Interface mutations in a nanobody designed against endoribonuclease L-PSP

The target was endoribonuclease L-PSP from Pseudomonadota: MSIKRFNSNSRLSGAVTFGELVFLSGQVPGDSRDAAGQTAEVLAKIDGLLAEAGSDKDHLLSATIYLSDIGRDFAAMNEVWSQWLSPDMAPTRTTLQAQLARPEVLVEITVIATRR

The starting nanobody, numbered sequentially like the target, was: QVQLQESGGGLVQPGGSLRLSCAASGFTVNDYLMSWVRQAPGEGREWVSSIQSGSDLIYYADSVKGRFTIARDNVKNTLYLLMDSLKSDDTAVYYCARFDTGTSKRSWGQGTQVTVSS

Computed backbone of the complex, before any changes:
Amino acid sequence: MSIKRFNSNSRLSGAVTFGELVFLSGQVPGDSRDAAGQTAEVLAKIDGLLAEAGSDKDHLLSATIYLSDIGRDFAAMNEVWSQWLSPDMAPTRTTLQAQLARPEVLVEITVIATRR
Amino acid sequence: QVQLQESGGGLVQPGGSLRLSCAASGFTVNDYLMSWVRQAPGEGREWVSSIQSGSDLIYYADSVKGRFTIARDNVKNTLYLLMDSLKSDDTAVYYCARFDTGTSKRSWGQGTQVTVSS
Repeated sequence: MSIKRFNSNSRLSGAVTFGELVFLSGQVPGDSRDAAGQTAEVLAKIDGLLAEAGSDKDHLLSATIYLSDIGRDFAAMNEVWSQWLSPDMAPTRTTLQAQLARPEVLVEITVIATRR
Repeated sequence: QVQLQESGGGLVQPGGSLRLSCAASGFTVNDYLMSWVRQAPGEGREWVSSIQSGSDLIYYADSVKGRFTIARDNVKNTLYLLMDSLKSDDTAVYYCARFDTGTSKRSWGQGTQVTVSS
């Protein structure tokens, strides 16, 4: 099986495929100042990368969601996440608090999917 | 040049309705994640609703779900927010925003004032 890399630079690839599996780097938001807006931005980036790799949100296997302040932002993130998903297509999910790369980043999401 | 111009705000009684418009120029609204965001006096900006690029996938904040409807008119290159059953808590300046996934930047309009009071 060959490895394909998409959206790459010297440090990482935005997406990598191996056989039927698709792996995304953690996606960070643009400059929205709240968790709901940041989540919508992250999910828009994930949609684009999945499509480029021959996948989509209905082929997700696993998601890891990082929040800089889970007590403050879990509900707002979850509100957007739940509306993004198609019915009955939720992946496995872990949500946790972590110190993210920059203080303005409130949410980061990485996913593993299968190809269509 | 990217421009966003909101309009349609005003004074309305509780239970009333308004339609906000966001006329866009310099880009095609269908190609971007488009959002409505509001700011009440003395508060931070609160996300209201978004519509994804190239699809009919729509997100609403719980506080507006069932009362507000976001819509995109690709012929007029305009984003709308149809607001029904307005409450005093909906009083805010409403902004239209464009998110570019390639640059990770948002572009903003100047906002339109919505006031809900008796």

All structures and binding effects described here were computed, and none was measured.

1. The first candidate carried Arg106Lys in the nanobody's CDR3, where arginine formed salt bridges with target Asp31 and Glu41 and hydrogen bonds with Asp31 and Ser32. The mutation was predicted to be roughly neutral, and the starting design was retained. Lysine preserved the Glu41 salt bridge and a hydrogen bond to Ser32 but merely rested against Asp31, suggesting that the polar links to Asp31 added little.

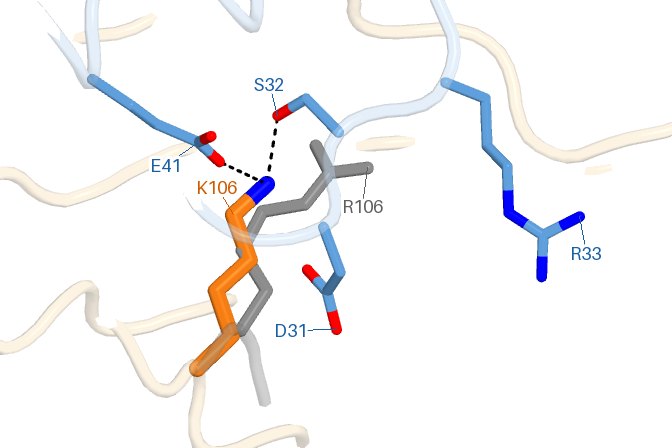
Arg106Lys is shown with the old side chain in gray, the new one in orange, and target Asp31, Ser32, Arg33 and Glu41 in blue. The close-ups each come from a single predicted structure, whose polar contacts are dashed; the discussion ignores those that don't recur across predictions.

2. Leu33Tyr altered a CDR1 leucine that lay against Ala40, Glu41 and Ala44 on a target helix. Predicted binding was much weaker. The nanobody could no longer be placed reliably, perhaps because this closely fitting patch left too little room for an aromatic ring.

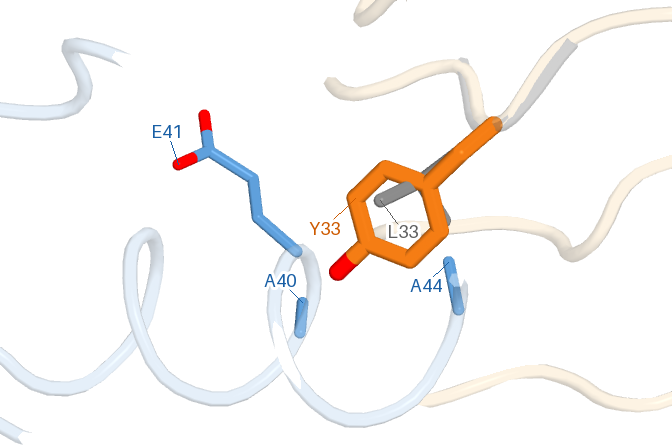
Leu33Tyr is overlaid on the earlier design's pose, beside target Ala40, Glu41 and Ala44.

3. In CDR3, Phe99Trp enlarged a ring that contacted target Gly30, Glu41 and Lys45. Predicted affinity was lower. No dependable binding mode emerged, and the indole may have been a poor match for the space that phenylalanine filled between the target's loop and helix.

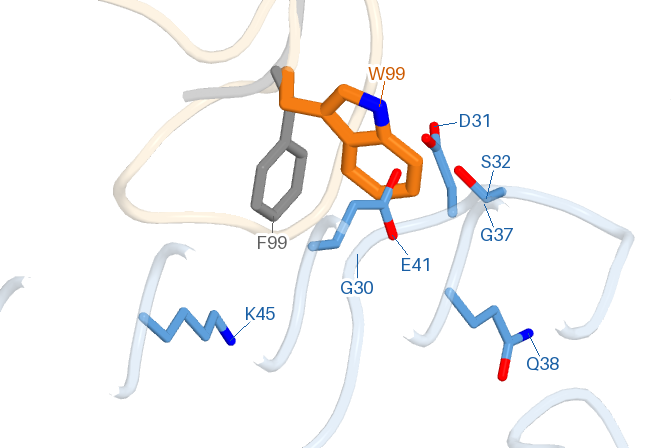
Phe99Trp is superimposed on the earlier pose, among target residues including Gly30, Glu41 and Lys45.

4. Leu57Ile, at a CDR2 contact with target Trp84, was combined with Arg106Tyr, at the arginine paired with target Asp31 and Glu41. The modelled interface improved, making this the best design so far. Ile57 still touched Trp84, while Tyr106 lay against both acidic residues and hydrogen-bonded to Glu41. Elsewhere, binder Gln52 lost its hydrogen bond to target Asp47, and binder Asp62 lost both a backbone hydrogen bond and a potentially repulsive approach to target Glu79. Better packing may have outweighed the lost salt bridges, although neither mutation was tested alone.

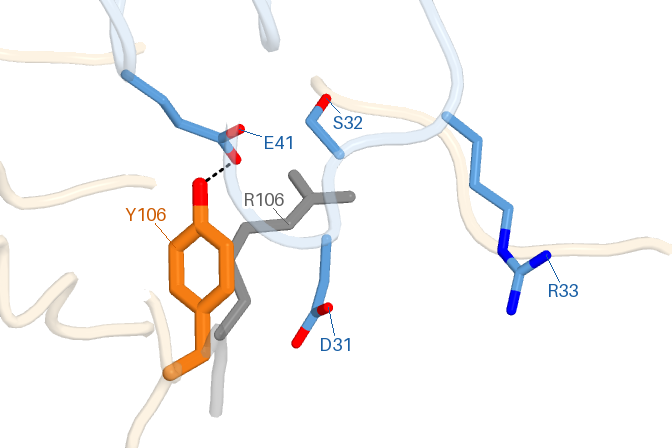
Arg106Tyr is shown beside target Asp31, Ser32, Arg33 and Glu41.

5. The next candidate paired Leu33Phe, facing target Ala40, Glu41 and Ala44, with Tyr59Ile in CDR2, where tyrosine now touched target Ala40, Val80 and Gln83. Together they were expected to hurt binding. Phe33 lacked the Glu41 contact, Ile59 exchanged Ala40 for target Trp84, and binder Asp62 again approached target Glu79. Poorer fit at either position, or the renewed repulsion, could have been responsible.

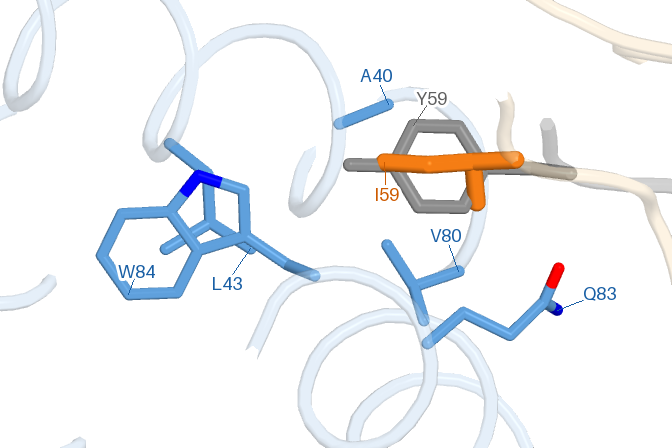
Tyr59Ile appears with target Ala40, Leu43, Val80, Gln83 and Trp84.

6. Ile58Gln changed a CDR2 residue that only grazed target Gln83, while Tyr106Arg restored arginine where tyrosine met target Asp31 and Glu41. Predicted affinity was far lower than for the best design so far. The bound arrangement was uncertain. Since arginine had been accommodated in the starting design, losing Ile58 may have unsettled CDR2, but the two effects could not be separated.

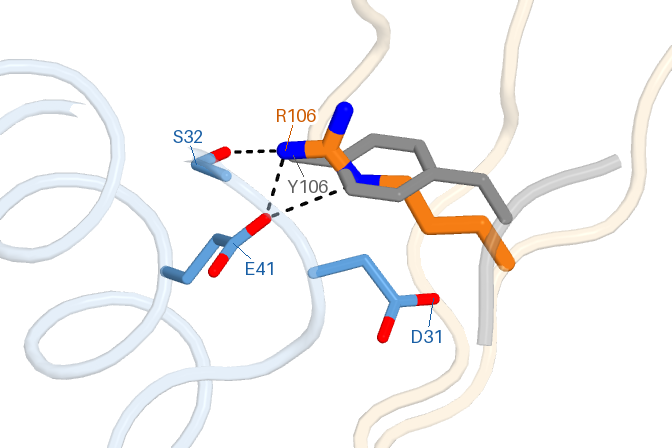
Tyr106Arg is drawn next to target Asp31, Ser32 and Glu41.

7. Gln52Leu removed a CDR2 amide beside target Ala44, and Phe99Lys replaced the ring lying against target Gly30, Glu41 and Lys45. The pair was predicted to be strongly deleterious. No well-defined complex resulted. Losing the ring and placing a positive charge near Lys45 was one plausible cause, and losing polarity at position 52 another.

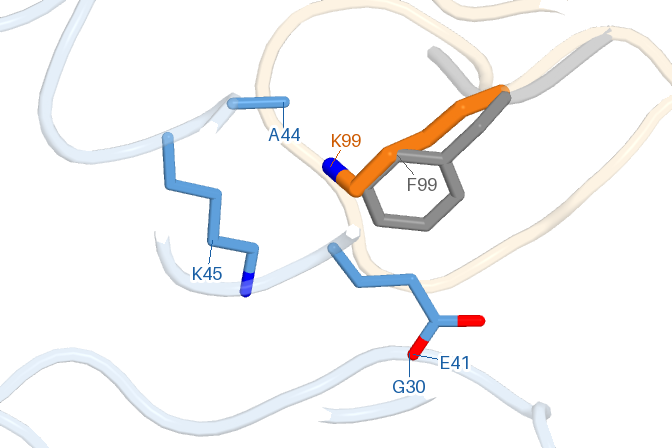
Phe99Lys is mapped onto the earlier pose, with target Gly30, Glu41, Ala44 and Lys45.

8. Tyr59Trp presented a larger ring to target Ala40, Val80 and Gln83, the tyrosine's partners. Predicted binding was weaker. Tryptophan nevertheless kept those contacts, reached target Trp84 and hydrogen-bonded to the Val80 backbone, while binder Gln52 regained its bond to target Asp47. The contacts therefore did not explain the result.

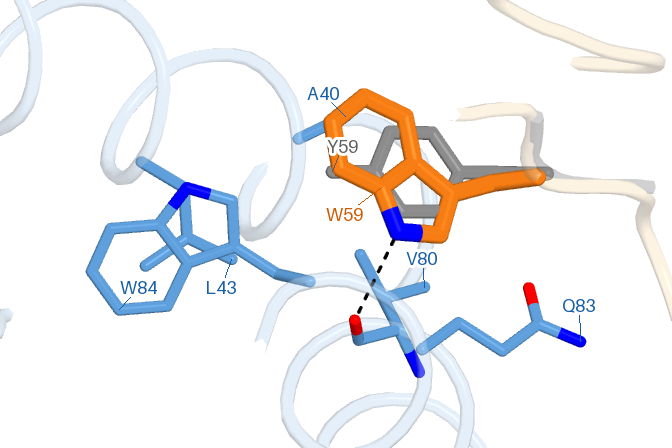
Tyr59Trp is shown among target Ala40, Leu43, Val80, Gln83 and Trp84.

9. Ser53Ala removed a hydroxyl from a CDR2 residue with no persistent target contact. Predicted affinity was much higher, and the candidate became the best design so far. Alanine made no lasting contact either, so the effect was presumably indirect, perhaps through the conformation of the loop.

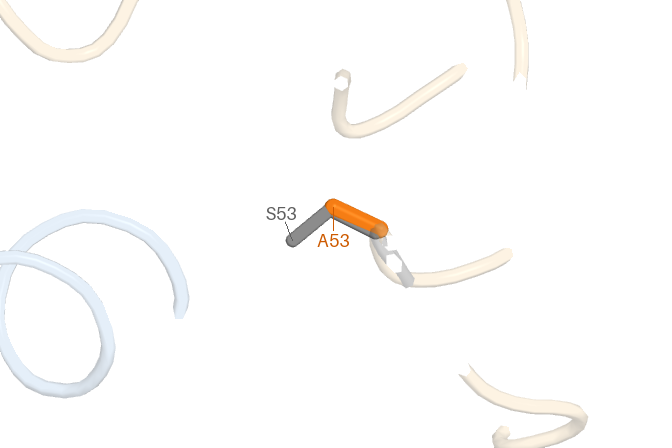
Ser53Ala is shown with no target residue near enough to draw.

10. Thr101Asp introduced a carboxylate in CDR3, where threonine rested on target Ala44 and Lys45. The modelled interface deteriorated sharply. Despite the possibility of pairing with Lys45, no reliable placement was found. The cost of stripping water from a charged group beside Ala44 may have exceeded any attraction.

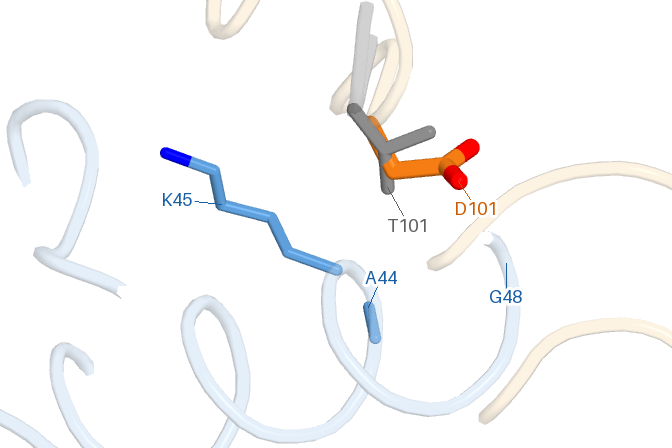
Thr101Asp appears beside target Ala44, Lys45 and Gly48.

11. Gly54Lys added a long, basic side chain at another CDR2 position lacking a consistent target partner. It was predicted to be beneficial and was carried forward. Lys54 itself formed no stable contact, but binder Gln52 gained a hydrogen bond to the backbone of target Ala40. Replacing glycine may have stiffened the loop, or the charge may have complemented this rather acidic surface from a distance.

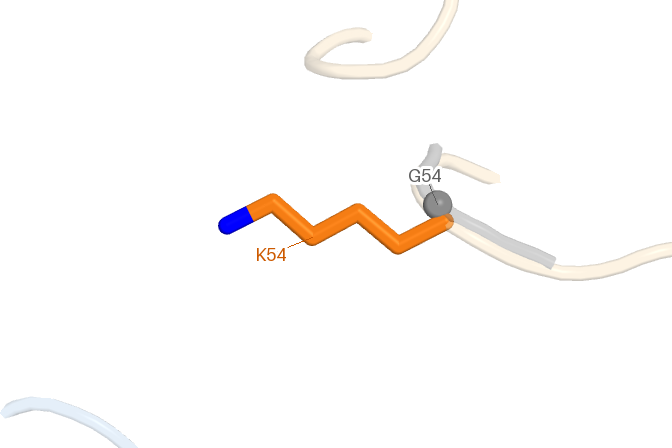
Gly54Lys is shown without target residues, none being within drawing range.

12. Ile57Tyr and Thr101Trp put aromatic rings in place of compact residues that touched, respectively, target Trp84 and target Ala44 and Lys45. The combination was expected to hurt binding severely. The nanobody's position was left unresolved, possibly through crowding at one or both sites.

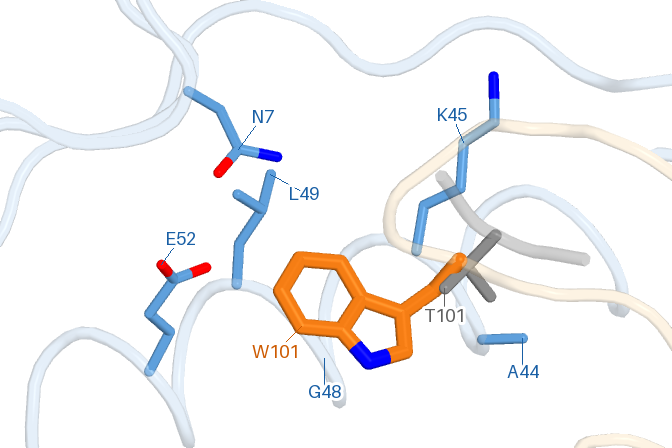
Thr101Trp is drawn among target residues including Ala44, Lys45, Gly48 and Leu49.

13. Thr101Glu replaced the same threonine, against target Ala44 and Lys45, with a longer acidic residue. Predicted binding was far weaker. As with aspartate, no trustworthy complex was obtained. Extra reach thus did not rescue a carboxylate, and all the substitutions here were consistent with a preference for a small, uncharged residue.

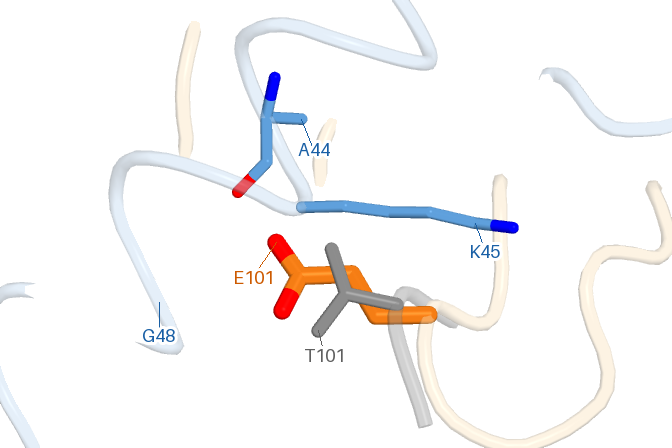
Thr101Glu is shown with target Ala44, Lys45 and Gly48.

14. Gln52Tyr exchanged the glutamine that touched target Ala44 and hydrogen-bonded to the Ala40 backbone. The mutation was predicted to be highly deleterious. Tyrosine contacted and hydrogen-bonded to target Leu43, Ala44, Asp47 and Trp84, the bonds to Leu43 and Ala44 involving their backbone. However, binder Trp47 shifted from target Ala36 and Gly37 to Asp31 and Ser32, binder Tyr59 lost target Val80, and binder Ile57 reached target Gln83. The ring apparently made its local gains by displacing other parts of the interface.

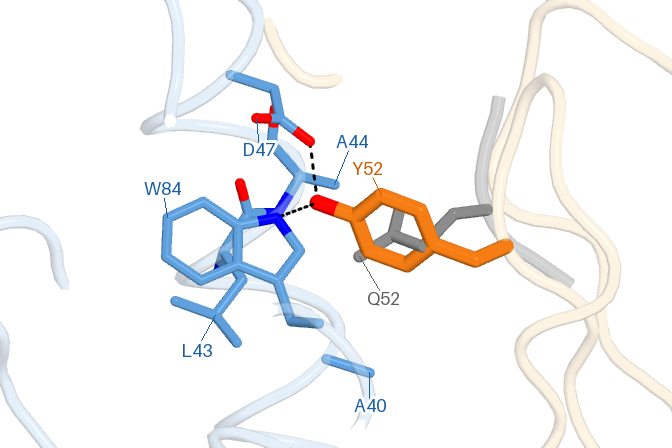
Gln52Tyr appears among target Ala40, Leu43, Ala44, Asp47 and Trp84.

15. Ser104Arg replaced a CDR3 serine that hydrogen-bonded to target Lys45. Predicted affinity was much lower. Arginine lay against Lys45 without that bond, and binder Gln52 lost its bond to target Ala40. Repulsion between the neighbouring positive charges was the likely cause.

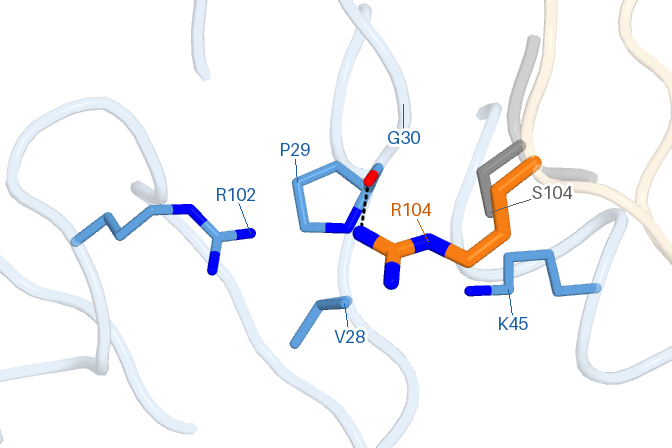
Ser104Arg is shown near target Val28, Pro29, Gly30, Lys45 and Arg102.

16. Phe99Glu substituted an acid for the ring contacting target Gly30, Glu41 and Lys45. The modelled interface deteriorated greatly. No binding geometry could be assigned with confidence. Repulsion from Glu41 may have contributed, though the tryptophan and lysine candidates pointed to a broader need for phenylalanine's size and nonpolar face.

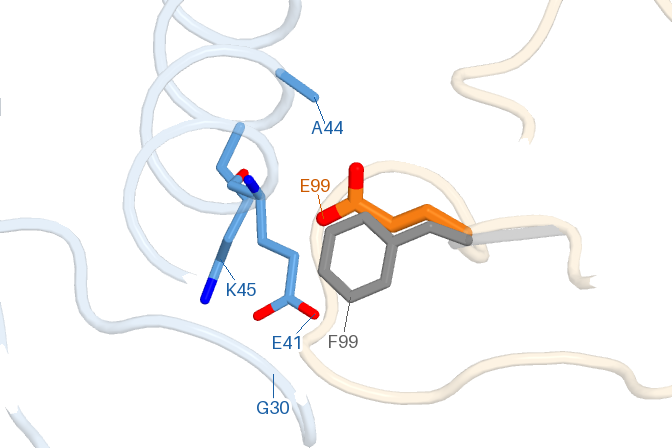
Phe99Glu is overlaid on the earlier pose, beside target Gly30, Glu41, Ala44 and Lys45.

The best design overall was candidate 11, which carried Ser53Ala, Gly54Lys, Leu57Ile and Arg106Tyr. Its interface was modelled with confidence, and its predicted binding was much stronger than that of the starting nanobody. Its sequence was: QVQLQESGGGLVQPGGSLRLSCAASGFTVNDYLMSWVRQAPGEGREWVSSIQAKSDIIYYADSVKGRFTIARDNVKNTLYLLMDSLKSDDTAVYYCARFDTGTSKYSWGQGTQVTVSS

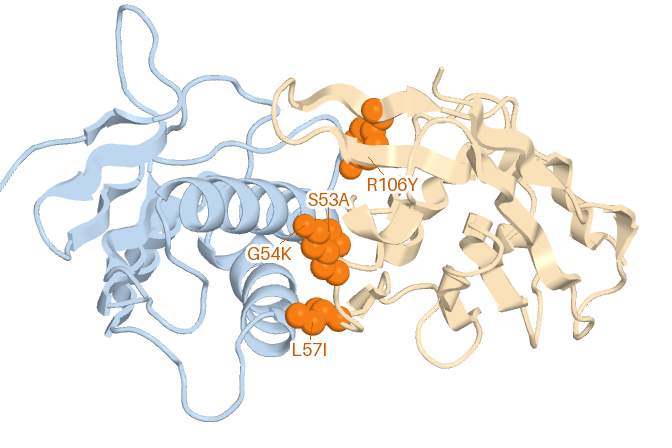
The final complex is shown with the target in pale blue, the nanobody in pale orange, and side chains that differ from the start as orange spheres.

Taken together, the predictions favored a binder fitted closely to the target helix bearing Ala40, Glu41, Ala44 and Lys45. On the binder, this meant aliphatic Leu33, the phenyl ring of Phe99 and small, neutral Thr101, with Gln52, Ser104 and Tyr106 hydrogen-bonding to the target's Ala40 backbone, Lys45 and Glu41, respectively. Binder Ile57 and Tyr59 supplied aliphatic and aromatic packing against target Val80, Gln83 and Trp84. In the framework, which was never varied, Trp47 covered target Ala36 and Gly37, and Lys65 formed a salt bridge with target Glu79. Away from direct contact, alanine and lysine were preferred at CDR2 positions 53 and 54. The predictions disfavored bulkier aromatics at binder positions 33, 52, 59 and 99, acids at 99 and 101, and a positive charge at 104 beside target Lys45.